# Designing a minibinder against molybdenum cofactor guanylyltransferase

The target is molybdenum cofactor guanylyltransferase from Holophagaceae.

Target sequence: MKAGLLLLSGGSGTRMGAPKHALAHPGGGSWGGHLVRVFATVFPNGPVQVLGDPLPDHPDLPCLEDPREGPAVALRTWAGLESPAQVDHWWIVACDQVRWTPQRLRAWARVGEASDPRSSFWVMALHGGHLQPLGGWLPDGFRPQLAASTERSLHALASRLPHLAIQSDGAEWLDVDTPGERQVWERELS

Starting binder, 63 residues: MDDLAREIADNLEELFEEEDDEDGPYTVRSIEIERIDDDDDPYYLIRIYFENGSWLEVRQPVQ

Backbone model:
Amino acid sequence: MKAGLLLLSGGSGTRMGAPKHALAHPGGGSWGGHLVRVFATVFPNGPVQVLGDPLPDHPDLPCLEDPREGPAVALRTWAGLESPAQVDHWWIVACDQVRWTPQRLRAWARVGEASDPRSSFWVMALHGGHLQPLGGWLPDGFRPQLAASTERSLHALASRLPHLAIQSDGAEWLDVDTPGERQVWERELS
Amino acid sequence: MDDLAREIADNLEELFEEEDDEDGPYTVRSIEIERIDDDDDPYYLIRIYFENGSWLEVRQPVQ
Repeated sequence: MKAGLLLLSGGSGTRMGAPKHALAHPGGGSWGGHLVRVFATVFPNGPVQVLGDPLPDHPDLPCLEDPREGPAVALRTWAGLESPAQVDHWWIVACDQVRWTPQRLRAWARVGEASDPRSSFWVMALHGGHLQPLGGWLPDGFRPQLAASTERSLHALASRLPHLAIQSDGAEWLDVDTPGERQVWERELS
Repeated sequence: MDDLAREIADNLEELFEEEDDEDGPYTVRSIEIERIDDDDDPYYLIRIYFENGSWLEVRQPVQ
């Protein structure tokens, strides 16, 4: 699998009191920086694109324009940009999906490659009965459909595109949206 | 039967048998493919059952 990282860094972080991409990670750096390091451990030569605000611990990563109209509109804008030649699939992930580890991403990549031999599907988890477009494998070849879409909801956009639904019970699909959830997650790390 | 659903099932079986050779936790017990005829959205349900009682499930839409 020729993978890239598409990191969504456009949220305001209102419920957390600060932008989530820049929150301090217990292992060092920012929440966004953690996901960059997870990805780079598994795909050391994979390109990284930050959609929205730059990461404090990775200022040299390319930051692409986010219109601030939600992730579906952000993807539409991204899809209009020139494609790098070495990416078949994008790991599309939000900064608040902080539970990912290199071991979990490596396993997910192997399942994604085995399940999508023709590179024809957005590979999504089904977690707790709910599709997870974020954390999934987005084919680079979906750019024409994404650029043409008028959907404003990420869930509506993802549901209308060809996708696989793969049952996964892993904790990596749980995001962290509130200070209480942050306390729970940080306690699990100890 | 859709040739793609069989290909996905075969790929997943091979993946987990390879990991089992490396002291992986999962030995494949069986694989099932079932066509689900939803009104507007038919799909293949691909299930991998492991000897430890766990399973993996993939929903692949009918083309």

All structures and binding changes here are computed predictions, not measurements.

## Round 1: L4N/L15I

Benchmarked against the starting design, our first reference, L4N/L15I ranks far lower for predicted binding. Both leucines sit on the binder's first helix, L4 against target P117, R118 and F121, and L15 against target R110 and V111. The variant cannot be placed reliably, so there are no new contacts to read. Asparagine brings a polar amide to a largely greasy contact, and β-branched isoleucine suits a helix less well than leucine, so either swap could be responsible.

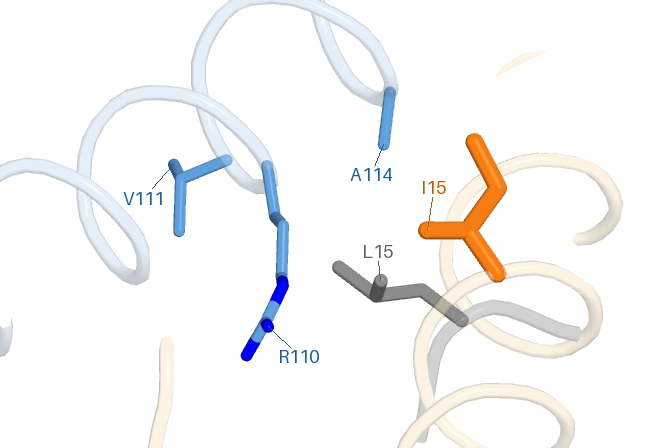
Binder swap L15I, old side chain gray and new one orange, beside target R110, V111 and A114 in blue. Here and below, any dashes link polar atoms that lie close in one sampled model; the description keeps to bonds found in a majority of the models.

## Round 2: L4M/E19T

Against the target, L4M/E19T makes for a much worse predicted binder, with no dependable docking. Methionine keeps binder position 4 hydrophobic, though it offers the patch around target P117 a more flexible chain. Threonine at binder loop position 19 cannot reproduce the salt bridge from E19 to target R110. Losing that charge is a plausible cost, but the two effects are not separated.

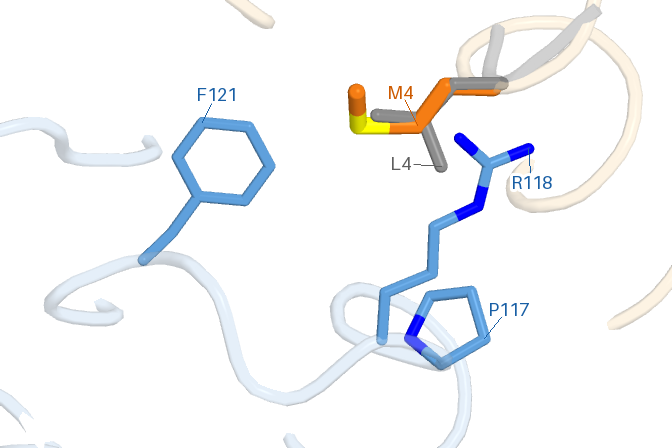
L4M near target P117, R118 and F121, with the variant laid onto the earlier design's pose.

## Round 3: I8V/D41R

On the prediction, I8V/D41R may well bind more tightly than the reference. On the binder helix, V8 is one carbon smaller than isoleucine and keeps the same contacts with target S115 and P117. In a binder loop, D41 has no steady partner, and R41 only grazes target S159. These contacts do not really explain the gain. Both swaps carry forward into the new reference.

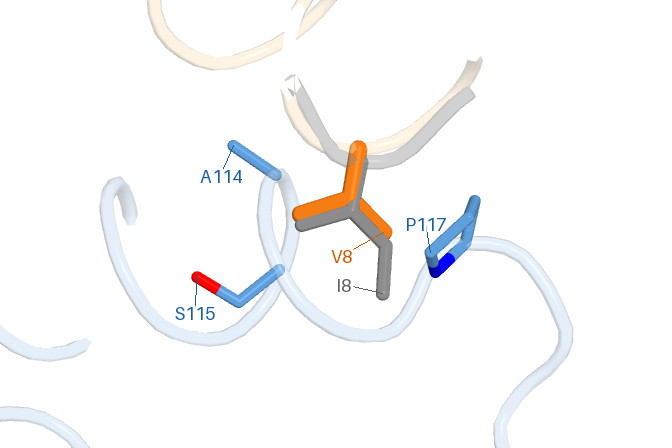
I8V alongside target A114, S115 and P117.

## Round 4: E7Y/D23Q

Compared with the new reference, E7Y/D23Q ranks far lower for computed binding. Binder E7 leans from the helix onto target P117 and forms a salt bridge with target R118, while binder loop residue D23 has no lasting contact. The variant finds no convincing placement. I suspect the loss of the ion pair, which neutral tyrosine cannot supply, although an indirect effect of D23Q remains possible.

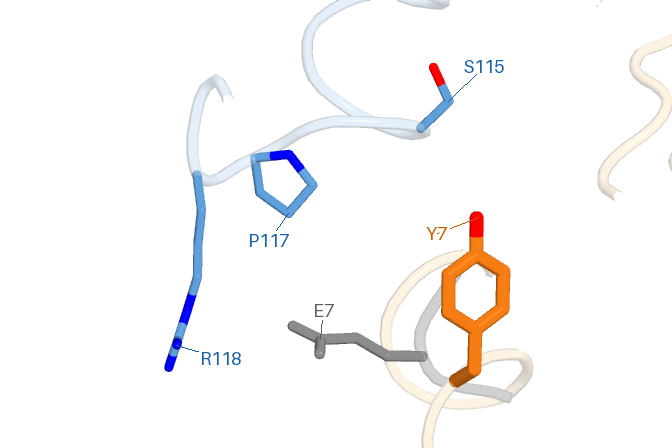
E7Y with target S115, P117 and R118.

## Round 5: E19R/V58T

E19R/V58T is predicted to make a much poorer binder, and its position on the target is uncertain. In the reference, binder E19 pairs with target R110, so an arginine could turn attraction into repulsion. V58, on the binder's third strand, rests against target I166. Threonine has nearly the shape of valine but trades a methyl for a hydroxyl, which may be costly to bury there.

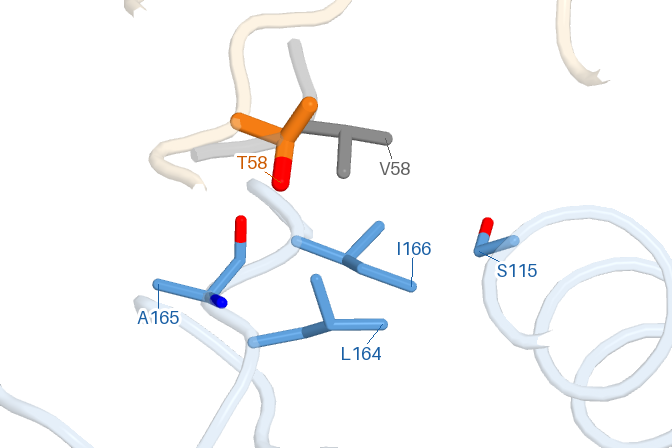
V58T near target S115, L164, A165 and I166, with the variant superposed on the earlier pose.

## Round 6: L4S/L15I

Taken as a pair, L4S/L15I is expected to bind far less tightly than the reference. As in round 1, no trustworthy complex emerges. Serine is probably too small and polar to replace binder L4 against target P117, R118 and F121. Both rounds include L15I, however, so a poor fit of isoleucine against target R110 and V111 would explain them equally well.

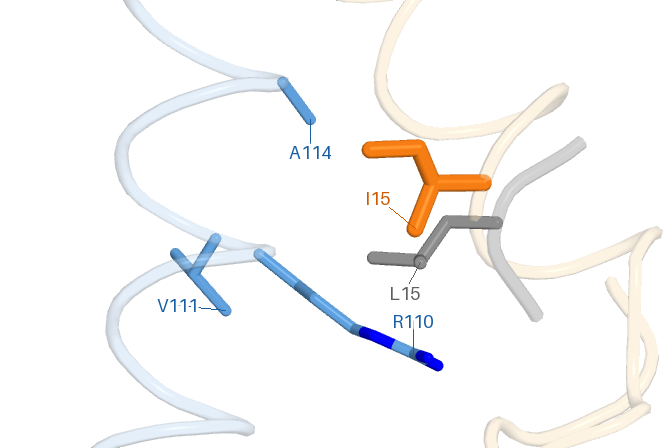
L15I next to target R110, V111 and A114.

## Round 7: L15E/W55S

Set against the reference, L15E/W55S ranks lower for predicted binding. Binder E15 still lies against target R110, whose charge should suit it, but lacks the leucine's contact with target V111. On the third strand, binder W55 covers target Q167, whereas the little serine holds no steady contact. Binder F16 now settles onto target V111 and binder E57 onto target Q167, apparently without making up for the lost packing.

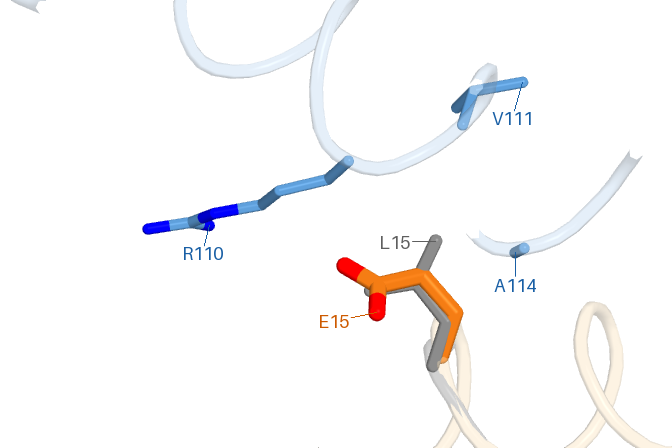
L15E with target R110, V111 and A114.

## Round 8: V58T/R59M

As modelled, V58T/R59M makes for a far worse binder, with no reliable bound arrangement. In the reference, binder R59 touches target L126 and forms a backbone-to-backbone hydrogen bond with target A165. Methionine could in principle keep that bond, though it drops the charge. V58T again brings a hydroxyl to the contact with target I166, making it a recurring suspect, though not an isolated one.

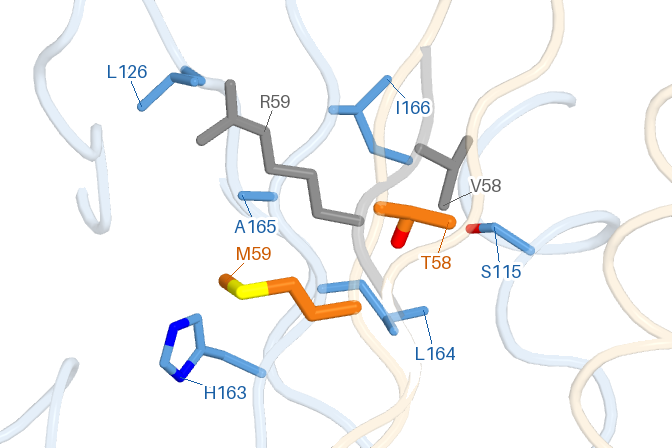
V58T/R59M among target S115, L126, H163, L164, A165 and I166.

## Round 9: V8E/V58H

Taken together, V8E/V58H is predicted to hold the target far more weakly than the reference does. Binder V8 normally meets target S115 and P117, and binder V58 meets target I166; the variant's contacts are too uncertain to interpret. Two compact hydrophobic groups become larger and polar, one of them charged, so crowding and the cost of shedding water are both reasonable explanations.

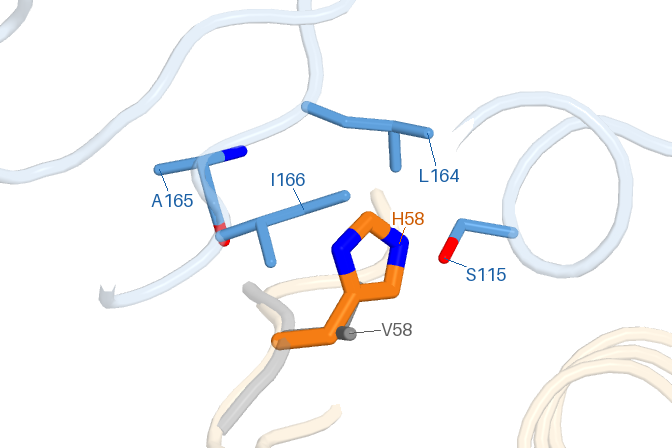
V58H near target S115, L164, A165 and I166, with the variant overlaid on the earlier pose.

## Round 10: E7R/P61K

Benchmarked against the reference, E7R/P61K ranks far lower for modelled binding and has no well-defined docking. E7R puts a positive charge where the binder had an acid paired with target R118, removing the same salt bridge as in round 4. On the third strand, binder P61 nestles against target F121, H163 and L164. A long, charged lysine seems a poor substitute for that compact ring, so both swaps may contribute.

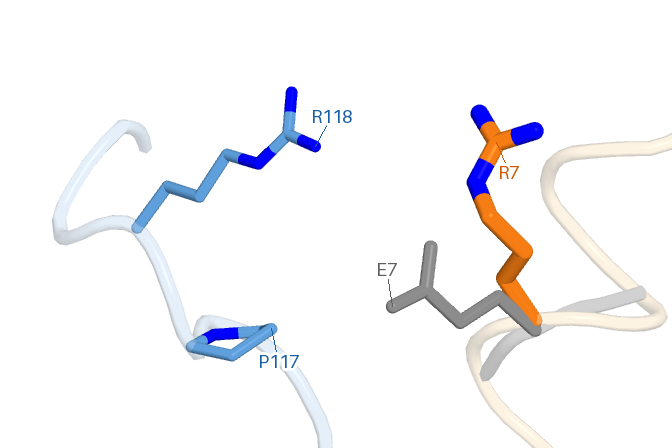
E7R beside target P117 and R118.

## Round 11: L15Y/E57N

Against this target, L15Y/E57N gives a much weaker predicted binder that cannot be positioned with confidence. Tyrosine may be too bulky for the place binder L15 occupies beside target R110 and V111. Binder E57 hydrogen-bonds to target Q167 from main chain to main chain, which asparagine should also permit. That points toward L15Y, although the lost charge at 57 could matter too.

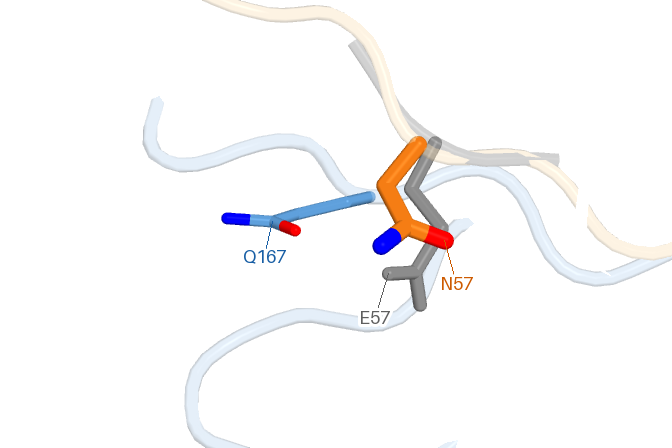
E57N and target Q167, with the variant laid onto the earlier pose.

## Round 12: E57D/R59K

By the computation, E57D/R59K may well bind about as tightly as the reference. Binder D57 keeps the backbone hydrogen bond to target Q167. Binder K59 keeps the one to target A165 and rests on that residue, where arginine rested on target L126. Preserving both the charges and the strand pairing probably accounts for the tolerance. The reference stays as it is.

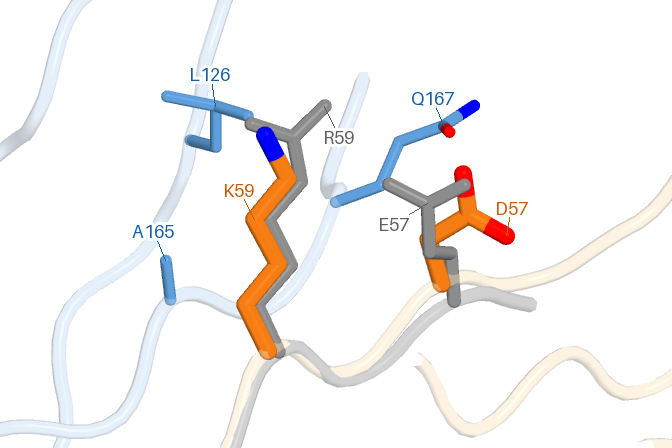
E57D/R59K with target L126, A165 and Q167.

## Round 13: F16W/L56V

Relative to the reference, F16W/L56V ranks lower for predicted binding. Beforehand, binder helix residue F16 only brushes target V111, and binder strand residue L56 only brushes target I166 and Q167. In the variant, W16 reaches target I166, V56 meets target L164 and I166, and the binder shifts.

Binder V8, L12 and L15 pick up target L164, S115 and A114, respectively, but binder L4 leaves target P117 and R118, and binder E7 also leaves P117. My reading is that the new distribution of bulk draws the helix out of a better position.

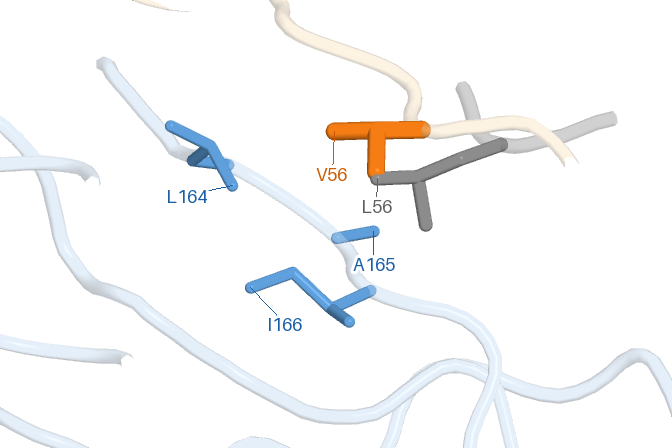
L56V near target L164, A165 and I166, with the old binder laid onto the new pose.

## Round 14: L15Y/V58S

L15Y/V58S makes for a far poorer binder in the prediction, with no credible placement. Tyrosine again replaces the binder leucine that lies against target R110 and V111, while serine strips away much of the hydrophobic surface that binder V58 offers target I166. Both concerns fit earlier rounds, but this pair cannot tell us which weighs more.

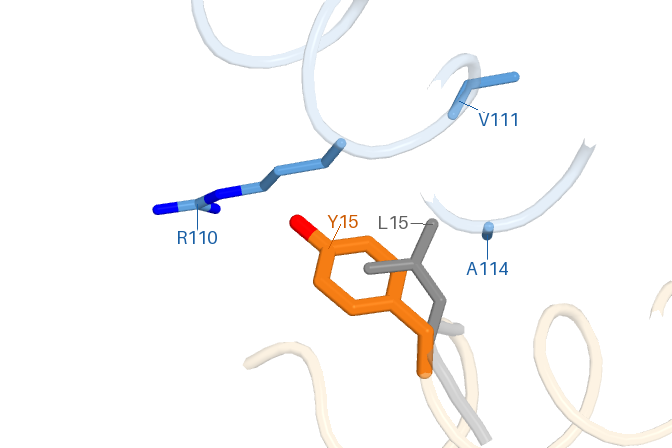
L15Y near target R110, V111 and A114, with the variant superposed on the earlier pose.

## Round 15: L56F/E57D

Taken as a pair, L56F/E57D is expected to bind far more tightly than the reference. Where binder L56 skims target I166 and Q167, F56 engages A107, W108 and V111 on a target helix, along with I166 and S168 on a target strand. Binder D57 retains the backbone bond to target Q167.

The binder helix adjusts too: L12 gains target V111, L15 trades V111 for target E113 and A114, L4 loses target R118, and V8 loses target P117. The likeliest source of the gain is the phenyl ring filling a mostly hydrophobic pocket between helix and strand. E57D was part of a neutral pair in round 12, which supports that reading without proving it. Both swaps join the reference.

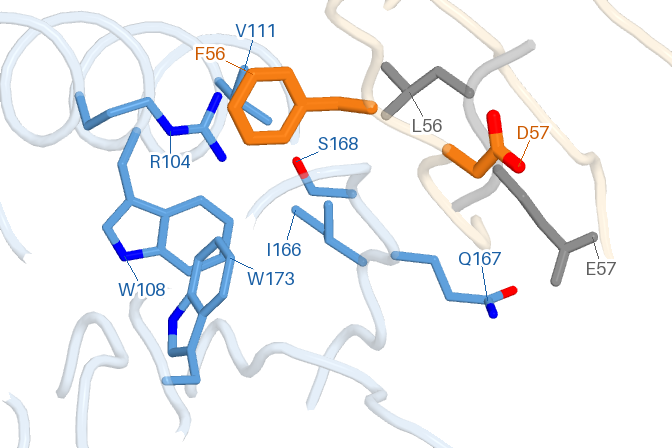
L56F/E57D among target R104, W108, V111, I166, Q167, S168 and W173.

## Round 16: F56Y/R59W

Benchmarked against this updated reference, F56Y/R59W ranks lower for computed binding. Binder Y56 keeps most of the ring's contacts and adds a hydrogen bond to target R104, but loses target A107. Binder W59 keeps target L126 and the backbone bond to target A165, but gives up packing against A165 and merely lies against target Q167, to which arginine made a hydrogen bond.

Nearby, binder W55 loses its backbone hydrogen bonds with target S168 and D169, gaining a different bond to D169. Disturbed strand pairing may outweigh the new interactions, and either swap could cause it.

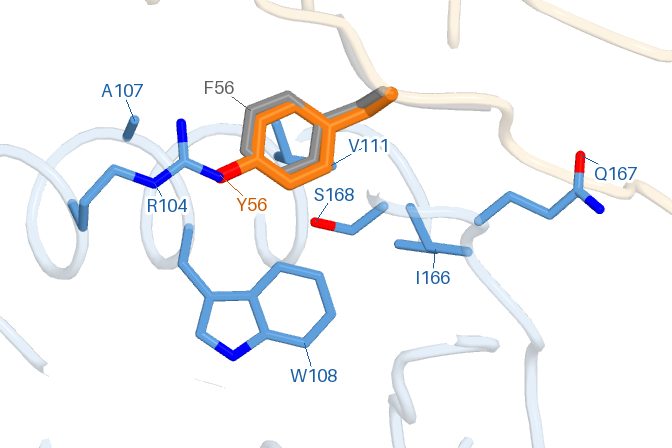
F56Y with target R104, A107, W108, V111, I166, Q167 and S168.

## Round 17: R6Q/Q63N

Against the target, R6Q/Q63N leaves predicted binding essentially unchanged. Binder positions 6, on the helix, and 63, at the C-terminus, make no persistent target contact before or after the swaps, which presumably explains the indifference. Neither swap is kept.

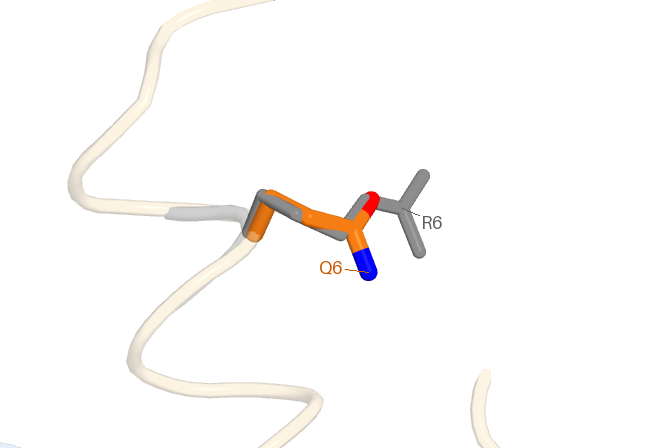
R6Q, with no target residue close enough to be drawn.

## The final design and what this target wants

The best design comes from round 15. It carries I8V/D41R/L56F/E57D, has a confidently modelled interface and ranks far above the start for predicted binding.

Final sequence: MDDLAREVADNLEELFEEEDDEDGPYTVRSIEIERIDDDDRPYYLIRIYFENGSWFDVRQPVQ

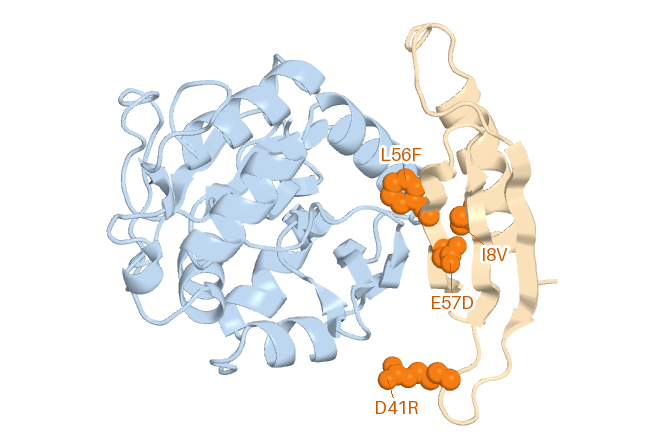
The whole final complex, target pale blue and binder pale orange, with side chains that differ from the start as orange spheres.

The predictions favor a binder strand that pairs with the target's backbone, through binder W55 to target S168 and D169, D57 to target Q167, and R59 to target A165. On that strand they favor phenylalanine at 56, reaching target A107, W108, V111 and I166, and a compact hydrophobic valine at 58. Either acid appears acceptable at 57, as does arginine or lysine at 59, while binder P61 covers target L164.

They also favor a helix that lays binder L4, V8, L12, L15 and F16 along the target surface from A107 to P117, with acids facing the target's arginines. Binder E7 pairs with target R118, and a binder loop acid pairs with target R110: E19 at the start, D21 in the final design.

The changes to avoid appear to be polar residues at binder positions 4, 8 and 58, replacement of L15 or P61, loss of the acids at 7 and 19, and smaller side chains at 55 or 56. Extra bulk at 16 or 59 and a ring hydroxyl at 56 also occur in variants predicted to bind less well. Since every swap comes with a partner, each of these single-position preferences remains an inference.